# Designing a minibinder against a FeoA domain

How do you bury a patch of hydrophobic side chains when charged groups sit all around it? The target here, a ferrous iron transporter FeoA domain-containing protein from Chloroflexota, poses that problem with a surface of strands and loops that mixes leucine, isoleucine and phenylalanine with arginines and acids. Every structure and outcome below is computed, and none is measured.

Target sequence: MEKMAPALHQKLGASPDSIVALIVRTDGDPARYLPRLAELGFAVGHQFRLLPGVSVRGRARAALSLLDEAWVLRIEEDHPVAAM

Starting binder, 93 residues: DKLFEKLLKNALANYDMKLLSMKLDPKNKAVIFYFSATIDGKTYRFKAIVKYDDLKDASVEALDDISPDDFERVFMLFLILADKVINVYNKLQ

In silico complex, binder last:
Amino acid sequence: MEKMAPALHQKLGASPDSIVALIVRTDGDPARYLPRLAELGFAVGHQFRLLPGVSVRGRARAALSLLDEAWVLRIEEDHPVAAM
Amino acid sequence: DKLFEKLLKNALANYDMKLLSMKLDPKNKAVIFYFSATIDGKTYRFKAIVKYDDLKDASVEALDDISPDDFERVFMLFLILADKVINVYNKLQ
């Protein structure tokens, strides 16, 4: 399975300085990788319990660099949960 | 419960997924979800069981034939989206 869909990869590449919201599936507990995410400039939102993963916000170029991290299993675009 | 259902339906819709039904199973301390995902114009059905006393003991099974790669993505998305909705729901209580 690819880490990122080609359409998302193209979207991020087209606007490398834009701020994006992403879901990052991790190899093991995401808490282990919070310092690395901070180094890359990400703000961390929620650490998931049902599956190892974390929501983040950061620059699109930093998101593309996550593809080189061995502990990153999958990246998806994150969308806000609509309340009322 | 109606709020939870609404939040989950909205979250799933962003990924071409739909909640078909949700049922409490209090004897097993679980919630049973039936949902669908549409991939390349074809719709596949799934059953998920999430235990509210042990979230790590969640399961998802496909009810229709689906490729392993597509199943893995749907499995991941459903569990992550359910987690997000649980978190939002709990903050609204």

The binder meets the target mainly through helix 2, with help from helix 1, strand 3 and a loop. Each trial modifies the current lead, initially this starting design. Replacements always refer to the binder.

## Trial 1: M76->V

M76, on helix 2, lies against target R25, L51, R74 and E76. Compared with the current lead, M76->V confers greatly diminished predicted binding, and it is dropped.

Valine keeps R25 and L51 but misses R74 and E76, while binder F75 loses target L51. A short, branched side chain probably cannot span this surface as methionine does.

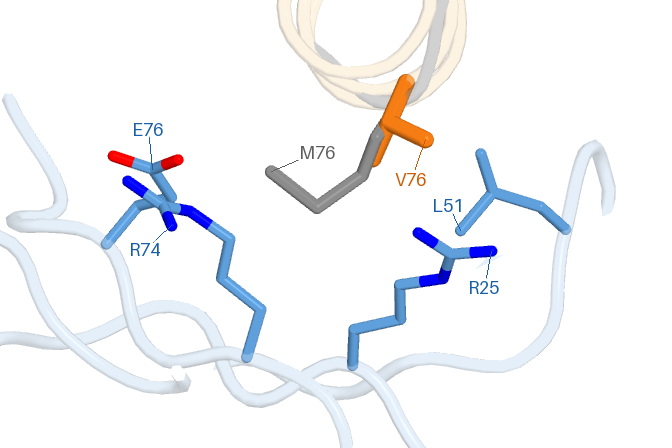
M76->V beside target R25, L51, R74 and E76, with the old side chain gray, the new one orange and target residues blue. Only one of the repeated predictions is pictured each time, with dashes for its possible hydrogen bonds; some don't hold up in repeat predictions, and the text doesn't count them.

## Trial 2: D16->G

D16 sits in a loop and has no lasting contact with the target. The complex bearing D16->G is predicted to be tighter, and this becomes the current lead.

Glycine makes no steady contact either, so the interface offers no explanation. Its backbone freedom may suit the loop.

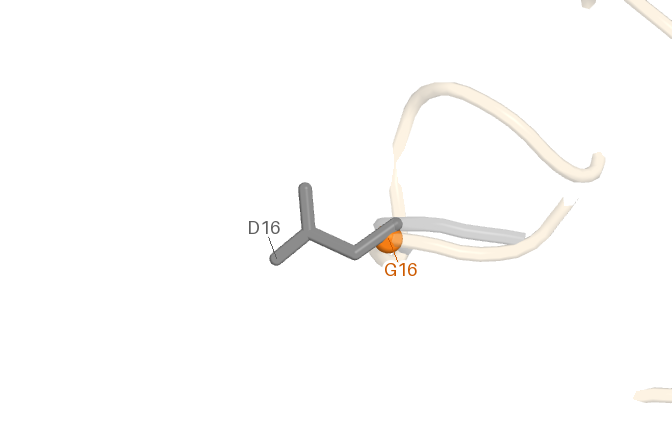
D16->G, with no target residue near enough to draw.

## Trial 3: D69->E/R73->K/I80->L/N87->D

All four are on helix 2. On the target, D69 touches M1, R73 lies against R74 and pairs with E76, I80 covers I23, F48 and L51, and N87 meets H46. Swap in this set and the binder is expected to end up much weaker, so the lead stays.

L80 adds target R25 and D87 keeps H46, but E69 only grazes M1, and K73 trades the E76 salt bridge for contact with M1. Binder M76 also loses target R74 and E76. That weakened edge may matter, though no single replacement can be blamed.

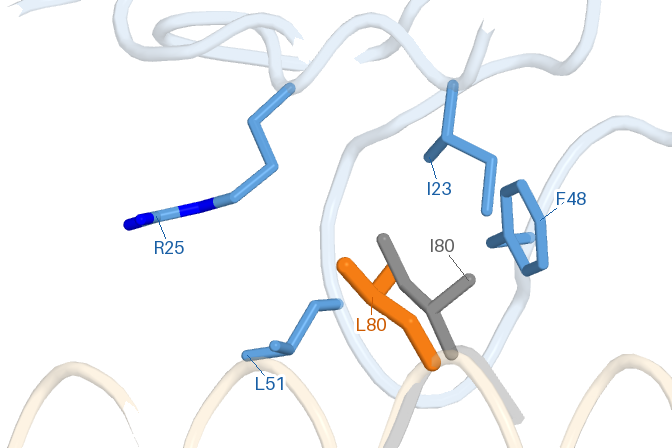
I80->L beside target I23, R25, F48 and L51.

## Trial 4: N10->R

N10, on helix 1, rests against target A82 and hydrogen-bonds to its backbone. N10->R weakens predicted binding and is not kept.

Arginine retains the hydrogen bond without the packing, and binder K6 and V88 lose target M84 and V81, respectively. The longer side chain may fit less snugly against the target's tail.

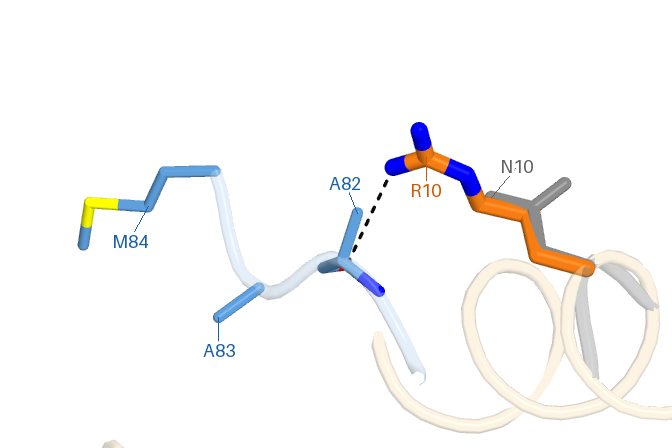
N10->R beside target A82, A83 and M84.

## Trial 5: R73->E

R73 forms a salt bridge with target E76, but also sits near the like charge of R74. If R73->E is made, binding is predicted to be poorer, so the lead is unchanged.

The binder docks differently, with E73 engaging target H46, F48, R49 and L50, the spot that binder D83 otherwise occupies. Placing an acid opposite target E76 plausibly disfavors the original pose.

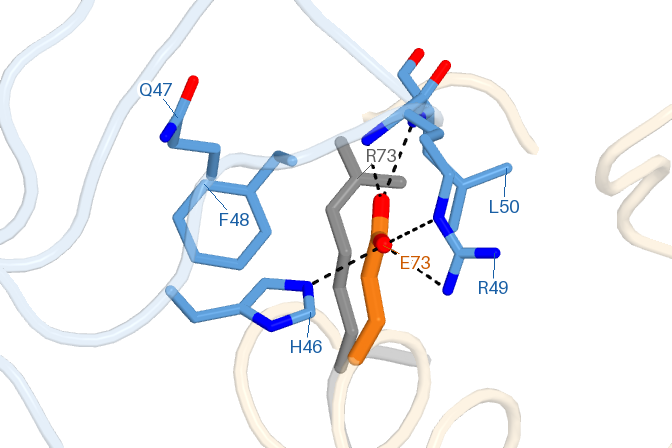
R73->E with target H46, Q47, F48, R49 and L50, the old binder laid onto the new pose.

## Trial 6: D69->Q

D69 rests against target M1. Relative to the current lead, D69->Q confers far poorer modelled binding and is discarded.

Glutamine hardly reaches M1, and binder F75 loses target L51. These modest changes do not readily explain so large a drop, though losing the negative charge may contribute.

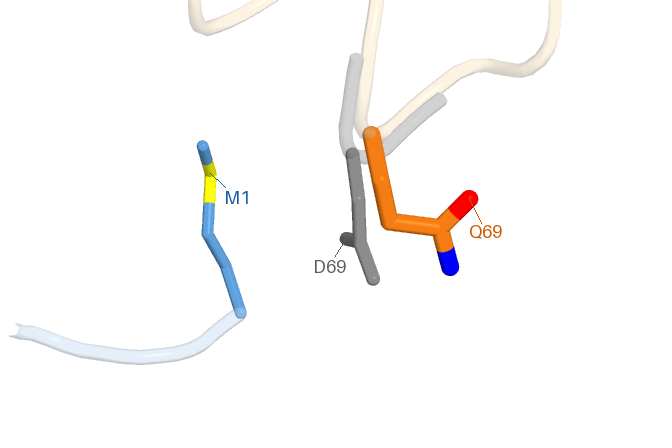
D69->Q beside target M1.

## Trial 7: K6->E/V50->L/L55->K/K56->R

K6 on helix 1 touches target A83 and M84, and V50 on strand 3 touches L50. In the loop, L55 covers target R49 and L50, while K56 skims R49. The resulting complex is predicted to be much looser, and the lead stands.

E6 keeps only M84, and the new leucine still meets target L50. K55 has no steady contact, R56 presses against the like-charged R49, and binder D83 loses its salt bridge to R49. Trading hydrophobic cover for positive charge is a plausible cause, but it is not isolated.

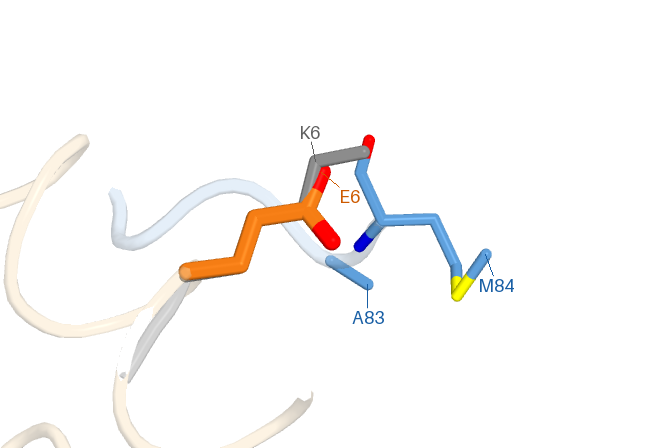
K6->E beside target A83 and M84.

## Trial 8: Y15->F/K56->N/R73->P/L77->I

Y15, on helix 1, lies against target H79 and hydrogen-bonds to the backbone of E77 and H79. K56 brushes target R49, R73 contacts R74 and E76, and L77 on helix 2 touches E76. The predicted consequence for complex formation is a large loss, and the set is dropped.

No reliable pose emerges. Phenylalanine lacks the hydrogen-bonding hydroxyl and proline could disrupt helix 2, but their effects cannot be separated.

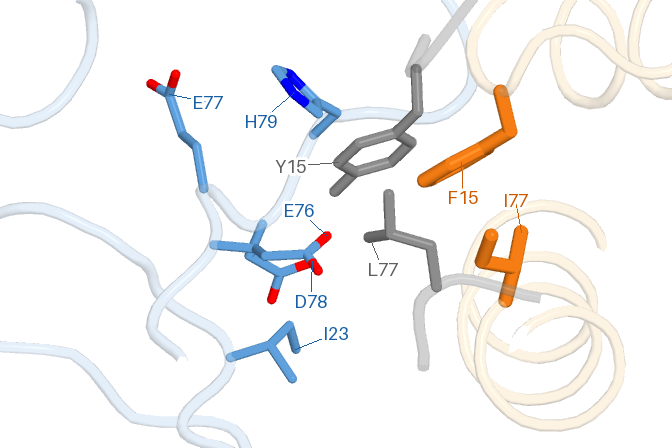
Y15->F and L77->I with target I23, E76, E77, D78 and H79.

## Trial 9: I80->R

I80 sits on the hydrophobic patch of target I23, F48 and L51. I80->R sharply weakens predicted binding and is not carried forward.

The model finds no convincing way to dock this variant. Burying a positive charge in that patch, close to target R25, is probably costly.

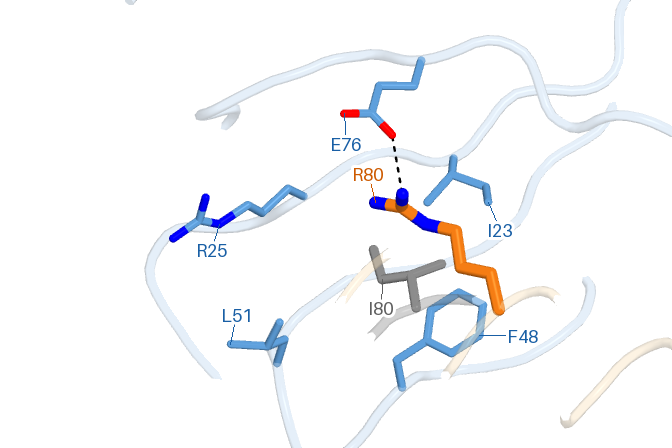
I80->R with target I23, R25, F48, L51 and E76.

## Trial 10: I80->F

The lead still has isoleucine against target I23, F48 and L51. With I80->F, binding is predicted to be better, and this variant becomes the current lead.

Phenylalanine keeps all three partners and adds R25, P52 and G53. The ring appears to fill space that isoleucine leaves open, without introducing a charge.

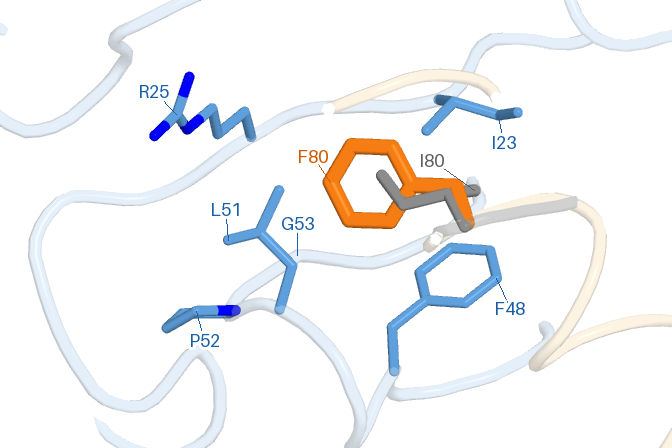
I80->F with target I23, R25, F48, L51, P52 and G53.

## Trial 11: N10->I/D69->F/F80->V/N87->D

In this lead, N10 hydrogen-bonds to the backbone of target A82, D69 grazes M1, F80 fills the hydrophobic patch and N87 touches H46. Together, the replacements confer diminished predicted binding, so none is kept.

I10 loses its hydrogen bond, F69 reaches target E2 and R74, and D87 pairs with R49. V80 retains only I23 and F48. That shrinking footprint may outweigh the new contacts, although the other replacements could share the blame.

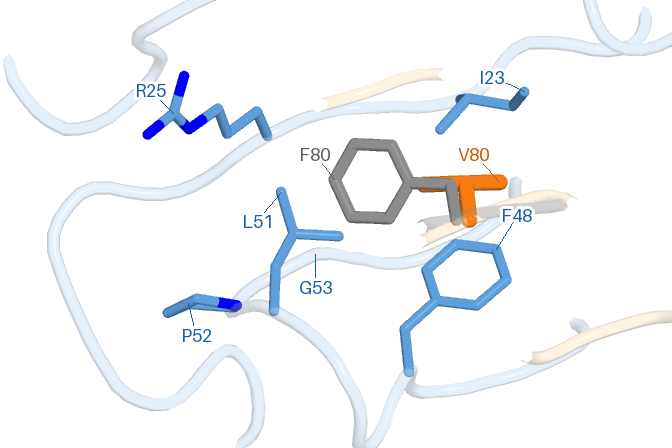
F80->V with target I23, R25, F48, L51, P52 and G53.

## Trial 12: Y15->I

Y15 leans on target H79 and hydrogen-bonds to the backbone of E77 and H79. The complex bearing Y15->I is expected to be far looser, leaving the lead in place.

Isoleucine still touches H79 but cannot supply those hydrogen bonds. Binder L7 and N14 also lose target V81 and H79, respectively, suggesting that tyrosine helps seat helix 1.

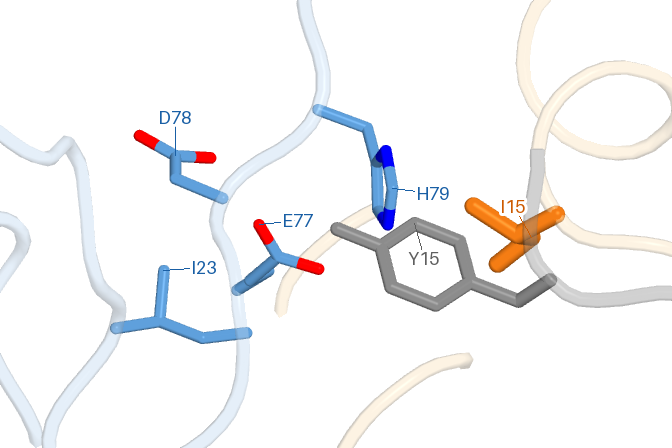
Y15->I with target I23, E77, D78 and H79.

## Trial 13: K6->W/L7->I/N10->Q/K84->I

On helix 1, K6, L7 and N10 contact target M84, V81 and A82, respectively. K84 on helix 2 pairs with target D78, hydrogen-bonds to the H79 backbone and touches V81. Make these swaps and the binder is predicted to be much weaker, so they are dropped.

No dependable pose is found. Isoleucine cannot reproduce the polar bonds of K84, but three other contacts with the target's tail are altered at the same time.

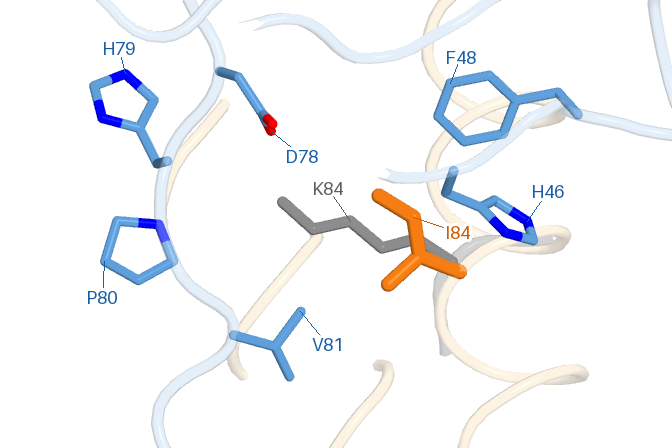
K84->I with target H46, F48, D78, H79, P80 and V81, the variant laid onto the earlier design's pose.

## Trial 14: L77->Y

L77 rests against target E76. For predicted complex formation, L77->Y means a large loss, and the lead remains.

Tyrosine keeps that contact and even adds a hydrogen bond to E76, so the contacts do not explain the result. The ring may be awkward to accommodate.

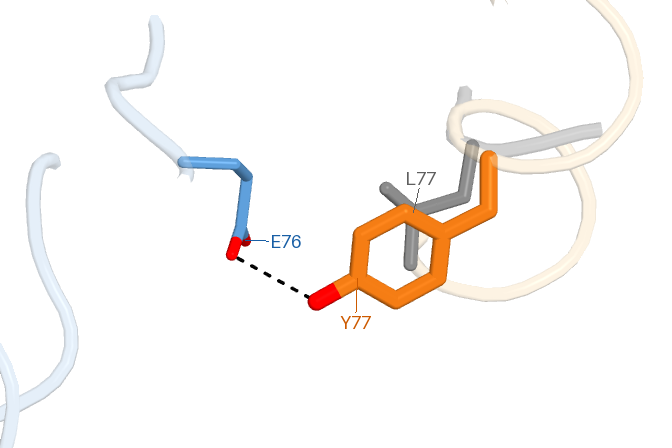
L77->Y beside target E76.

## Trial 15: F75->L/M76->Y/D83->H/I86->E

Along helix 2, F75 touches target L51, M76 spans R25, L51, R74 and E76, and I86 brushes L50. D83 pairs with target R49, hydrogen-bonds to H46 and to the R49 and L50 backbone, and lies against F48 and L50. This combination greatly weakens modelled binding and is set aside.

L75 scarcely meets L51, E86 has no steady partner, and Y76 gains I23 but loses R74 and E76. H83 keeps H46 and F48 while giving up the salt bridge and backbone bonds. Losing that network probably hurts, though its share is unknown.

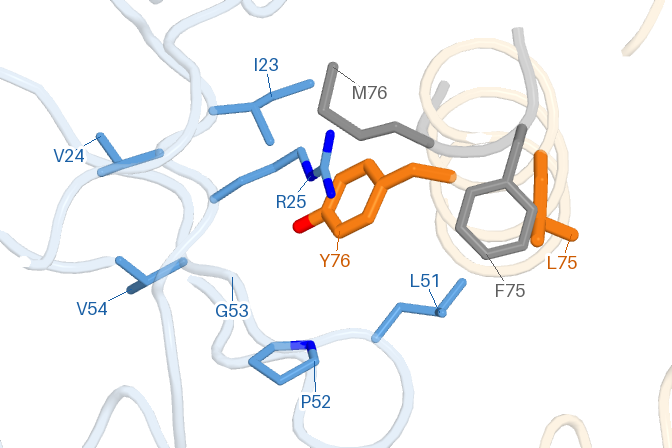
M76->Y and F75->L with target I23, V24, R25, L51, P52, G53 and V54.

## Trial 16: A58->S/D69->E/F75->K/L81->Q

Loop residue A58 grazes target L50. On helix 2, D69 grazes target M1, F75 touches L51 and L81 has no regular partner. If all four are replaced, binding is predicted to be better, and this becomes the current lead.

S58 still skims target L50, E69 settles against M1, and Q81 brushes I23 and D78. Binder R73, M76 and F80 gain target R74, I23 and V24, respectively. Closer packing may offset the like charges that E69 and K75 bring near target E2 and R25. No one replacement earns the credit, and D69->E also appears in the unfavorable set of trial 3.

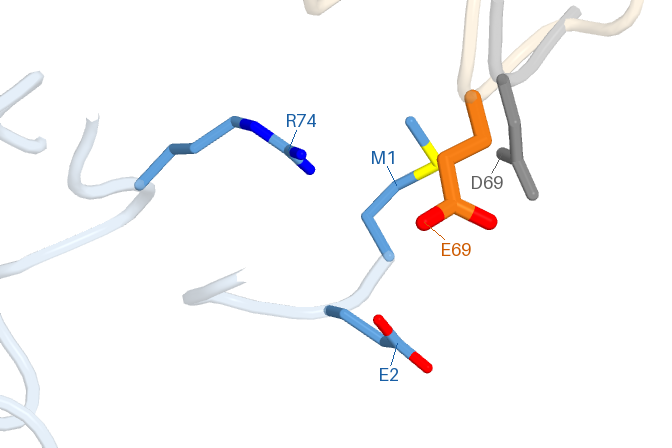
D69->E beside target M1, E2 and R74.

## The best design and what the target wants

The best design comes from trial 16 and carries D16->G/A58->S/D69->E/F75->K/I80->F/L81->Q. It is predicted to bind far better than the starting design, with a confidently modelled interface.

Final sequence: DKLFEKLLKNALANYGMKLLSMKLDPKNKAVIFYFSATIDGKTYRFKAIVKYDDLKDSSVEALDDISPEDFERVKMLFLFQADKVINVYNKLQ

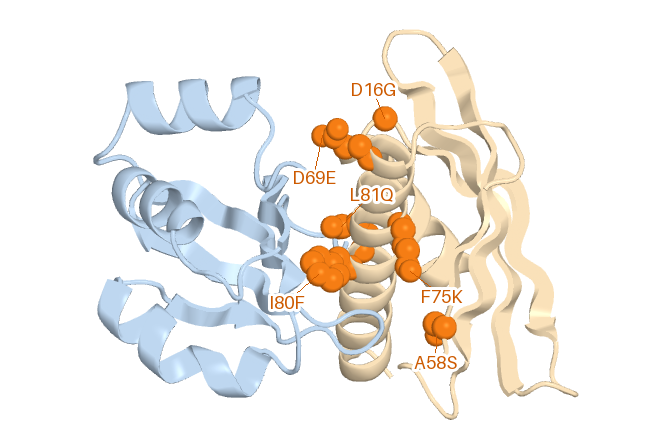
The final complex, with the target pale blue, the binder pale orange and side chains that differ from the start as orange spheres.

The predictions favor a hydrophobic center on helix 2: an aromatic ring at binder position 80 over target I23, F48 and L51, and a long, flexible methionine at 76 reaching R74 and E76. Around it, they favor Y15 bonding to the target backbone, R73 opposite target E76, a compact asparagine at 10, leucine at 77 and an acid at 69.

D83 at target H46, R49 and L50, K84 at target D78, and L55 over target R49 and L50 also look worth keeping, though each is changed only alongside other residues. The predictions argue against arginine at 80, valine at 76, an acid at 73 and tyrosine at 77, and they caution against adding positive charge beside target R49.